Biochemist: The surface this nanobody covers is a helical face and neighboring loop on the C-terminal domain of a Flavobacterium GreA/GreB-type transcription elongation factor protein.

The target is: MNPIPTLTLNDYTILRDLIKNNTDARIAKEVNQLSSELNRAIIDKTDKPIAETIVQINSNVEVEDIKTGQKLKIKIVLPRESNVKEGKISVFAPLSVALIGFSKNDEVVWEMPAGVKNIKIVEVTN

The starting nanobody, numbered sequentially, is: EVQLVESGGGQVETGGSLRLSCQASGSILSLLFVAWFRQRPGKEREFVATIWIAENILTYGSSVKGRFTISRDNAKSTVYLQMNSLKPEDTAVYYCYADDGSDYSWGQGTQVTVSS

Structure prediction before any mutation:
Amino acid sequence: MNPIPTLTLNDYTILRDLIKNNTDARIAKEVNQLSSELNRAIIDKTDKPIAETIVQINSNVEVEDIKTGQKLKIKIVLPRESNVKEGKISVFAPLSVALIGFSKNDEVVWEMPAGVKNIKIVEVTN
Amino acid sequence: EVQLVESGGGQVETGGSLRLSCQASGSILSLLFVAWFRQRPGKEREFVATIWIAENILTYGSSVKGRFTISRDNAKSTVYLQMNSLKPEDTAVYYCYADDGSDYSWGQGTQVTVSS
């Protein structure tokens, strides 16, 4: 199971607005999964610059499949900026939901139609 | 749902001060936090300051730390943003945001204009 994510206050508020204002029924499951993560998330209450270490909106992230060692690079973006060919993955995508709020060296579970992958976050650039 | 009304915006010269008010329709003691955001011309809405109600923890964006102070008056159900040493870059619509953990609200915003 994934640990508890930690969000910046800025990301928390943006994501809540996106969830509340979503009218696309085709992604309702993904929206509900992100909402569940936000409800259990810790919002950072410090003046420390955690925004430089945590996967958040606009992060460039490299992940590794723990079983196979295969790597994948993505950028997490707002839904309107999504472009799979450029590696820009919507915040509503299951991979984004699994990564937001976690840091380099964290291991998370990515749920796919074919099953569950265990992935490691190997690099985060904000 | 909590209703929020901002006030106190206006025009001021560089180096001046303004105090913004955000009055909530009910007690702020039931809220998790109240925050100020701003939207500068042509920019995305950005974080300015937060007060965590139960913990009384205050946090600030790096561009305003040392110049802006968030505070509250529980009896008046009001949160304030004291803005000192204002710069033209502080020109924006300032929004109040309140969150009780289950629901949230934005105010309508108040314009702050800082002239050279």

What lies on that surface?

Structural biologist: The target's helix presents L9, Y12 and T13, then the charged R16, D17 and K20. Its loop adds I43, K45, T46 and D47. Every structure and binding effect we discuss is inferred by computation, not measured.

Biochemist: In the binder's CDR3, G101 just grazes the target's R16. Is G101Y predicted to be harmful or helpful?

Structural biologist: Neither; roughly neutral, so the baseline, our best design so far, stays. Tyrosine also only grazes R16, apparently adding little.

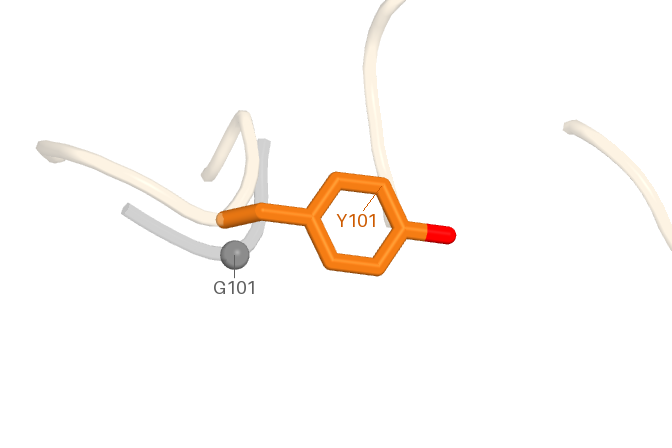
G101Y, with no target residue near enough to draw; close-ups show old side chains gray, new ones orange and target residues blue. Each close-up shows one of several predicted models, with close polar atoms joined by dashes; the text counts only contacts that most of the models share.

Biochemist: The binder's F33 in CDR1 rests against L9 and Y12, E55 in CDR2 pairs with K45, and S102 in CDR3 makes a backbone hydrogen bond with R16. What's F33L/E55D/S102E likely to do to binding?

Structural biologist: Likely enhance it, and this becomes the baseline. L33 keeps L9, D55 keeps the salt bridge, and E102 only brushes R16. The binder's W106 now meets T13, perhaps reflecting a closer fit, but no single mutation can take credit.

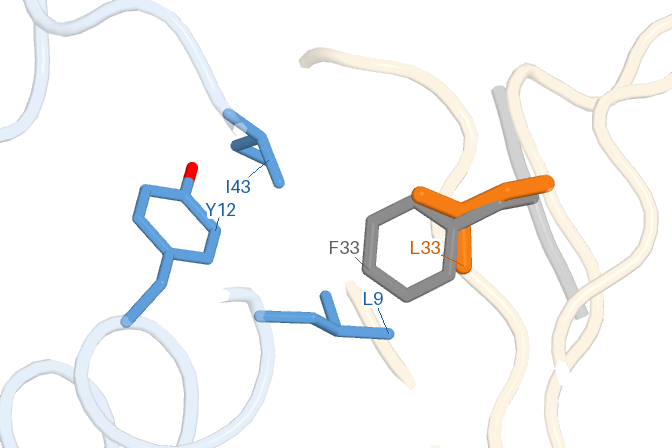
F33L beside the target's L9, Y12 and I43.

Biochemist: The binder's Y104 in CDR3 lies against R16 and hydrogen-bonds to D17. Rate Y104I: expected to help, hurt, or be neutral?

Structural biologist: It hurts in the prediction. Isoleucine retains R16 and gains a backbone hydrogen bond with K20, but has no hydroxyl for D17. The binder's D99 also loses its salt bridge to R16. Those losses may outweigh the gains.

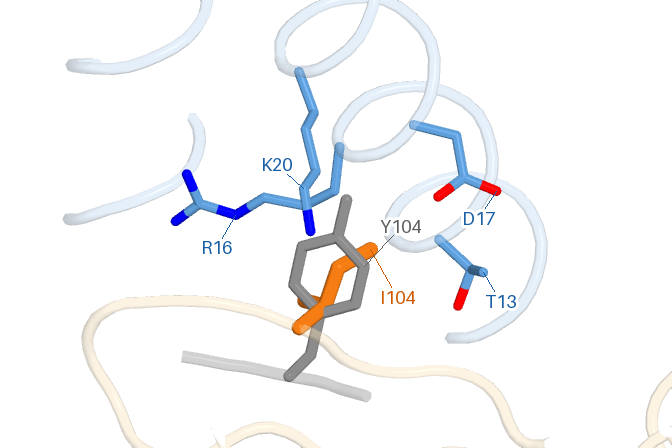
Y104I with the target's T13, R16, D17 and K20.

Biochemist: Back on the baseline, CDR3's Y97 contacts T13, D99 pairs with R16, and Y104 spans R16 and D17. Is Y97L/D99Y/Y104V harmful or helpful in the model?

Structural biologist: Very harmful. No reliable binding arrangement emerges, so there are no new contacts to read. Removing the partners of R16 and D17 together may be too much.

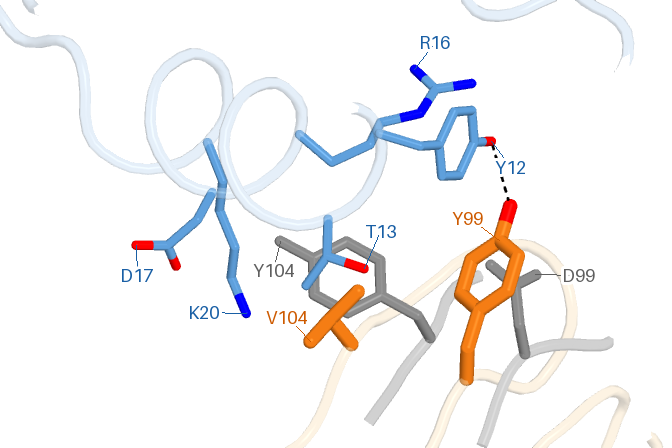
Y104V and D99Y near the target's Y12, T13, R16, D17 and K20.

Biochemist: The binder's T50 in CDR2 touches L9, while D103 skims R16 alongside Y104. What's T50G/D103S/Y104G likely to do?

Structural biologist: Likely diminish binding sharply. The binder cannot be placed with confidence. Glycines remove side-chain surface and add flexibility, which plausibly loosens its hold on the helix.

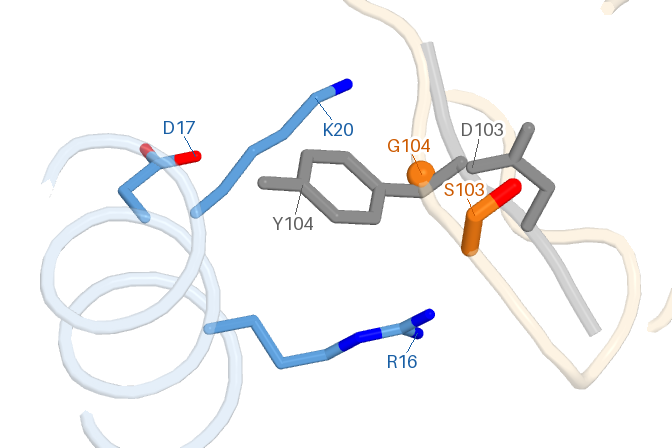
Y104G and D103S, laid onto the earlier design's pose, near the target's R16, D17 and K20.

Biochemist: The binder's L33 covers L9, W52 in CDR2 leans on I43 and K45, and D103 skims R16. How does L33M/W52A/D103E rate?

Structural biologist: It's predicted to hurt badly, leaving the docking uncertain. Losing tryptophan's broad ring against the loop is my suspicion, though the mutations aren't separated.

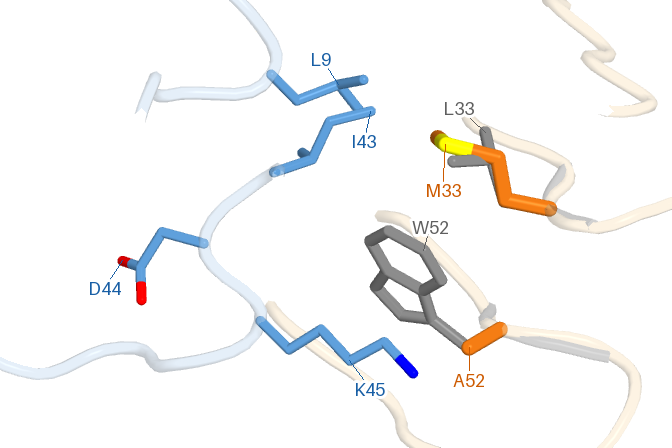
W52A and L33M, overlaid on the earlier design's pose, with the target's L9, I43, D44 and K45.

Biochemist: In CDR2, I57 grazes K45 and T59 lies along K45, T46 and D47. With D103 changed too, is I57T/T59P/D103E predicted to be harmful or helpful?

Structural biologist: Strongly harmful, with no trustworthy complex. Proline restricts the backbone and lacks an amide hydrogen, so it could distort the strand facing the target's loop.

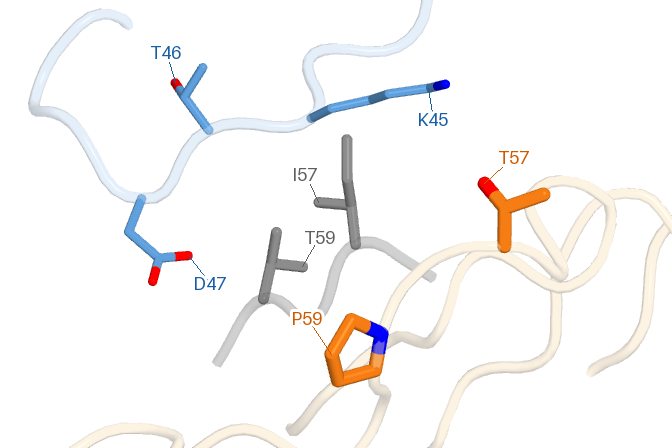
T59P and I57T, laid onto the earlier design's pose, near the target's K45, T46 and D47.

Biochemist: Take the binder's L33 on L9, T59 on that loop, and Y104 on R16 and D17. What's L33H/T59K/Y104D likely to do?

Structural biologist: Likely weaken binding greatly; the model settles on no convincing placement. Possible causes are a polar group against L9, lysine near K45, and aspartate near D17.

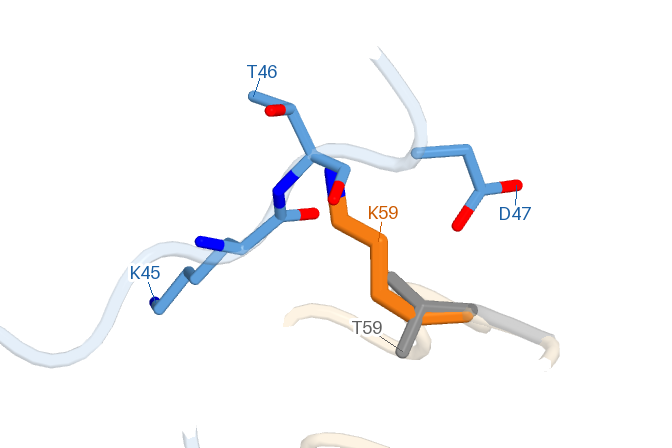
T59K, overlaid on the earlier design's pose, beside the target's K45, T46 and D47.

Biochemist: Neither L32 in CDR1 nor A54 in CDR2 consistently reaches the target, while Y104 still holds R16 and D17. Rate L32R/A54K/Y104I.

Structural biologist: It helps in the prediction and becomes the baseline. R32 hydrogen-bonds to Y12, while K54 makes no lasting contact. I104 lies against R16 and D17, with a backbone hydrogen bond to K20. The binder's G101 gains backbone bonds with Y12 and R16, and its E1 pairs with K20. Y104I alone was unfavorable, so its companions seem to make the difference, plausibly through arginine's long reach.

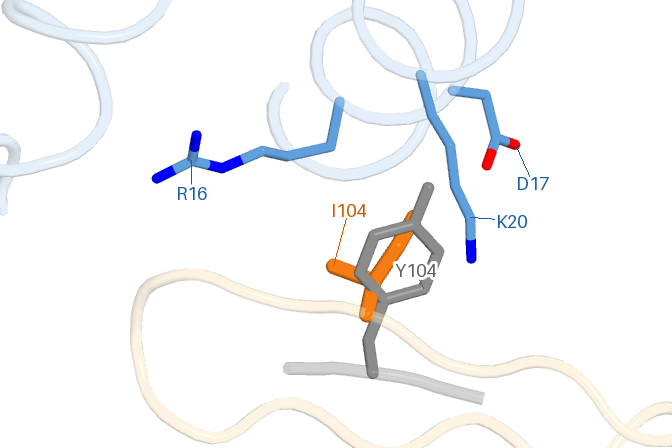
Y104I with the target's R16, D17 and K20.

Biochemist: The binder's I57 still only grazes K45. Is I57D expected to be harmful or helpful?

Structural biologist: Roughly neutral, so we don't keep it. Aspartate forms a salt bridge with K45, but the binder's T50 loses L9 and its Y60 loses a backbone bond with D47. Gains and losses may cancel.

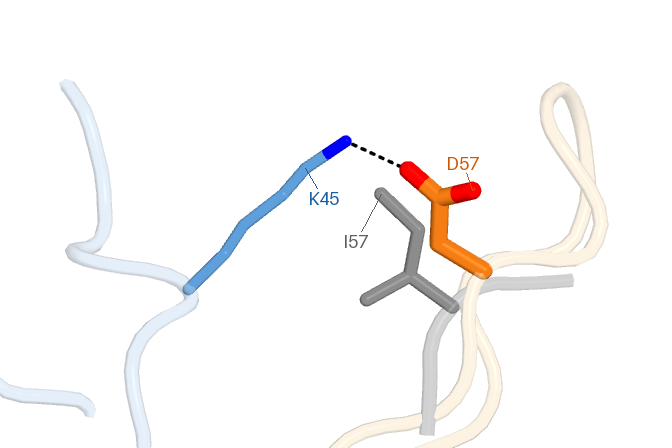
I57D beside the target's K45.

Biochemist: The binder's L33 covers L9, L58 in CDR2 has no regular partner, and I104 meets R16, D17 and K20. What's L33V/L58F/I104L likely to do?

Structural biologist: Likely diminish binding considerably. The shorter V33 hardly reaches L9, and the binder's F47 and T50 lose it too. L104 keeps only R16, and F58 finds no partner. Uncovering hydrophobic L9 looks costly.

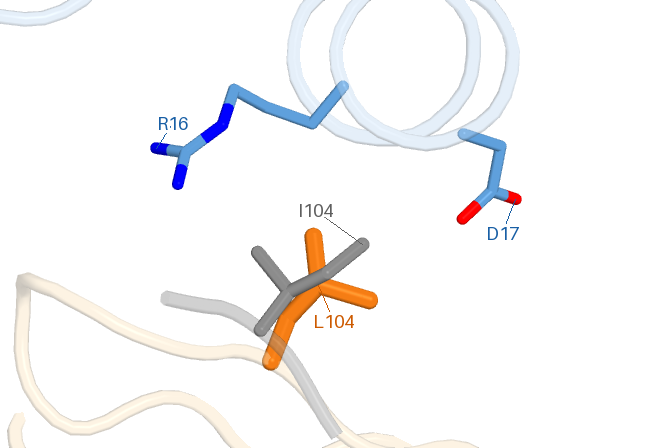
I104L near the target's R16 and D17.

Biochemist: The baseline's T50 sits against L9. Does T50D help, hurt, or stay neutral?

Structural biologist: It's predicted to hurt. Aspartate still touches L9, so lost contact doesn't explain it. Burying a charge beside leucine probably costs favorable interactions with water.

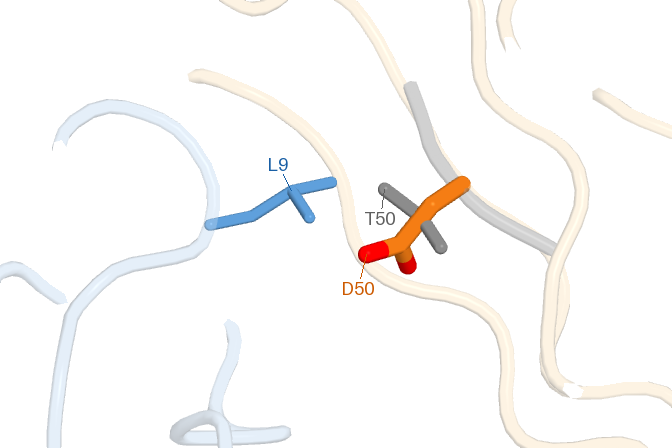
T50D against the target's L9.

Biochemist: The binder's Y97 rests on T13. Is Y97L harmful or helpful in the model?

Structural biologist: Helpful, making it the new baseline. Leucine keeps T13, the binder's D99 now nestles against Y12 and hydrogen-bonds to it, and E102 gains a backbone bond with R16. A smaller hydrophobic side chain may let CDR3 settle better, despite some contacts lost elsewhere.

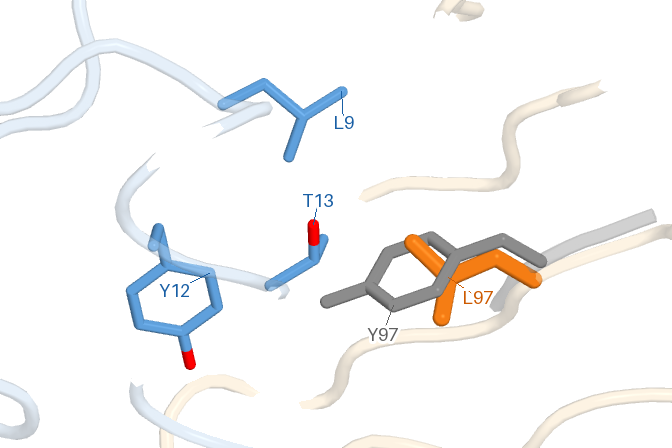
Y97L with the target's L9, Y12 and T13.

Biochemist: With L97 now on T13, what's L97D likely to do?

Structural biologist: Likely weaken binding severely. The binder shifts, D97 sits near the target's like-charged D17, and the binder's L33 and F37 leave L9. Repulsion and lost hydrophobic contact probably both contribute.

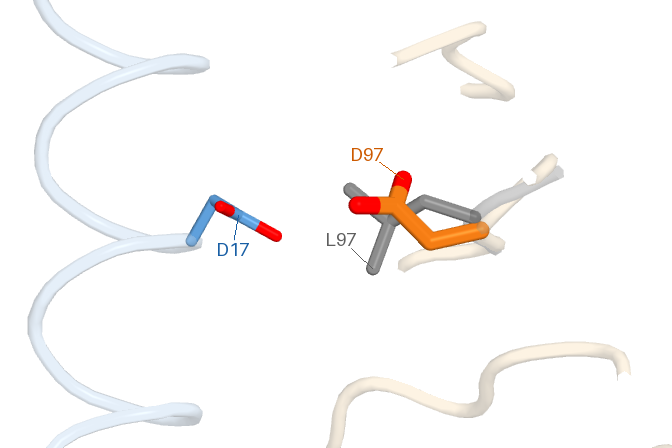
L97D near the target's D17, with the old binder laid onto the new pose.

Biochemist: The binder's W52 contacts I43 and K45, E102 has its backbone bond with R16, and I104 meets T13, R16 and K20. Rate W52F/E102T/I104S.

Structural biologist: Neutral in the prediction; the baseline stays. F52 preserves the loop contacts, T102 keeps the R16 bond and reaches N39, and S104 retains only the backbone bond with K20. A smaller ring seems adequate at 52, though compensation is possible.

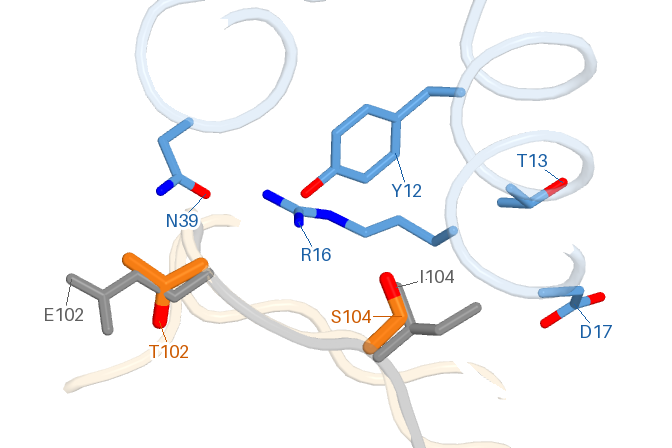
I104S and E102T with the target's Y12, T13, R16, D17 and N39.

Biochemist: The baseline's G101 makes a backbone hydrogen bond with R16. Is G101D predicted to be harmful or helpful?

Structural biologist: Harmful. That bond disappears, and aspartate only brushes Y12, R16 and N39. Tyrosine was tolerated before the bond existed, so glycine may matter specifically in this CDR3 arrangement.

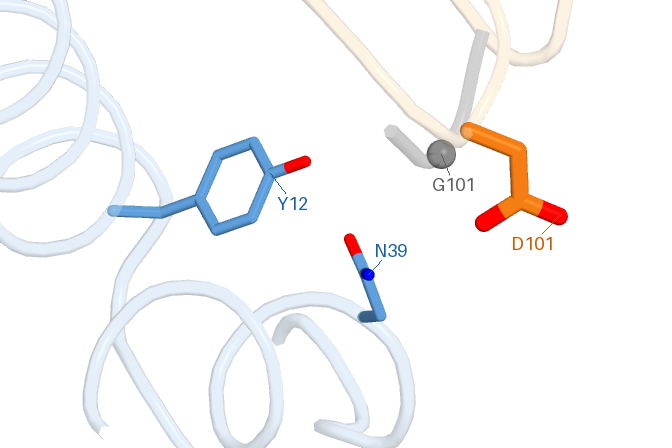
G101D near the target's Y12 and N39.

Biochemist: The binder's R32 and D99 both hydrogen-bond to Y12, R32 also touches I43, and T59 meets D47. What's R32S/T59I/D99Y likely to do?

Structural biologist: Likely diminish binding greatly. S32 falls out of contact, I59 meets K45 instead, and Y99 touches Y12 and I43 without hydrogen bonding. The binder's backbone bonds with R16 and D47 go too, suggesting the polar network unravels.

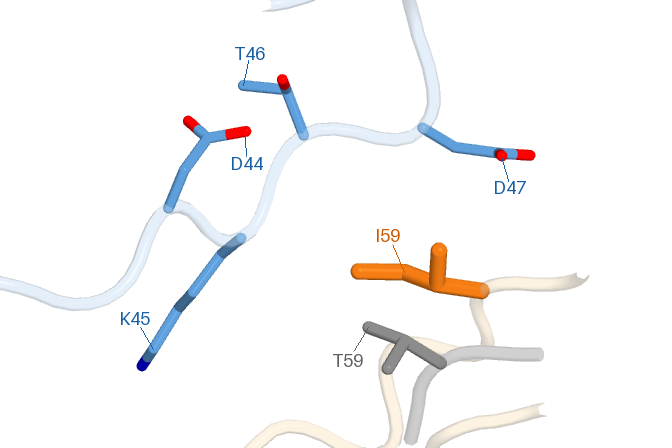
T59I beside the target's D44, K45, T46 and D47.

Biochemist: Which design comes out best overall?

Structural biologist: The one carrying L32R/F33L/A54K/E55D/Y97L/S102E/Y104I, predicted to bind far better than the start, with a confidently modelled interface.

Its sequence is: EVQLVESGGGQVETGGSLRLSCQASGSILSLRLVAWFRQRPGKEREFVATIWIKDNILTYGSSVKGRFTISRDNAKSTVYLQMNSLKPEDTAVYYCLADDGEDISWGQGTQVTVSS

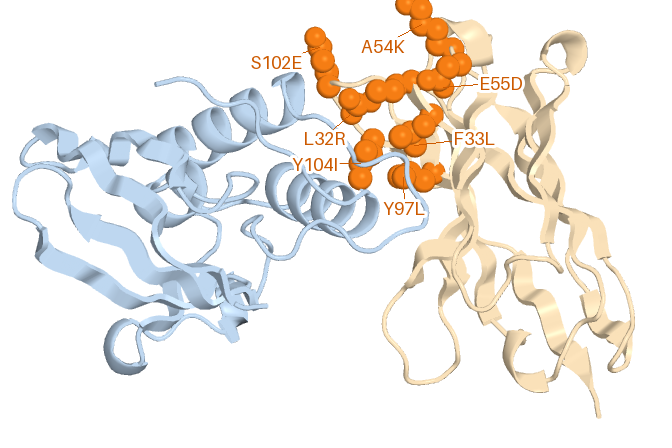
The final complex, with the target pale blue, the binder pale orange and side chains changed from the start as orange spheres.

Biochemist: So what does this target want from a binder?

Structural biologist: The predictions favor an uncharged, largely hydrophobic cover for L9 and T13, from the binder's L33, F37, F47, T50 and L97. Around it they favor polar partners: R32 and D99 for Y12, backbone bonds at G101 and E102 for R16, W106 for D17, and E1 and D103 for K20. Position 104 depends on its context. The target's loop suits an aromatic ring at binder position 52, an acid at 55 for K45, and T59, Y60 and K65 around D47.

They disfavor aspartate at 50, 97 or 101 and, less certainly because the mutations came together, combinations that uncover L9, remove the ring at 52, or strip Y12 of its hydrogen bonds.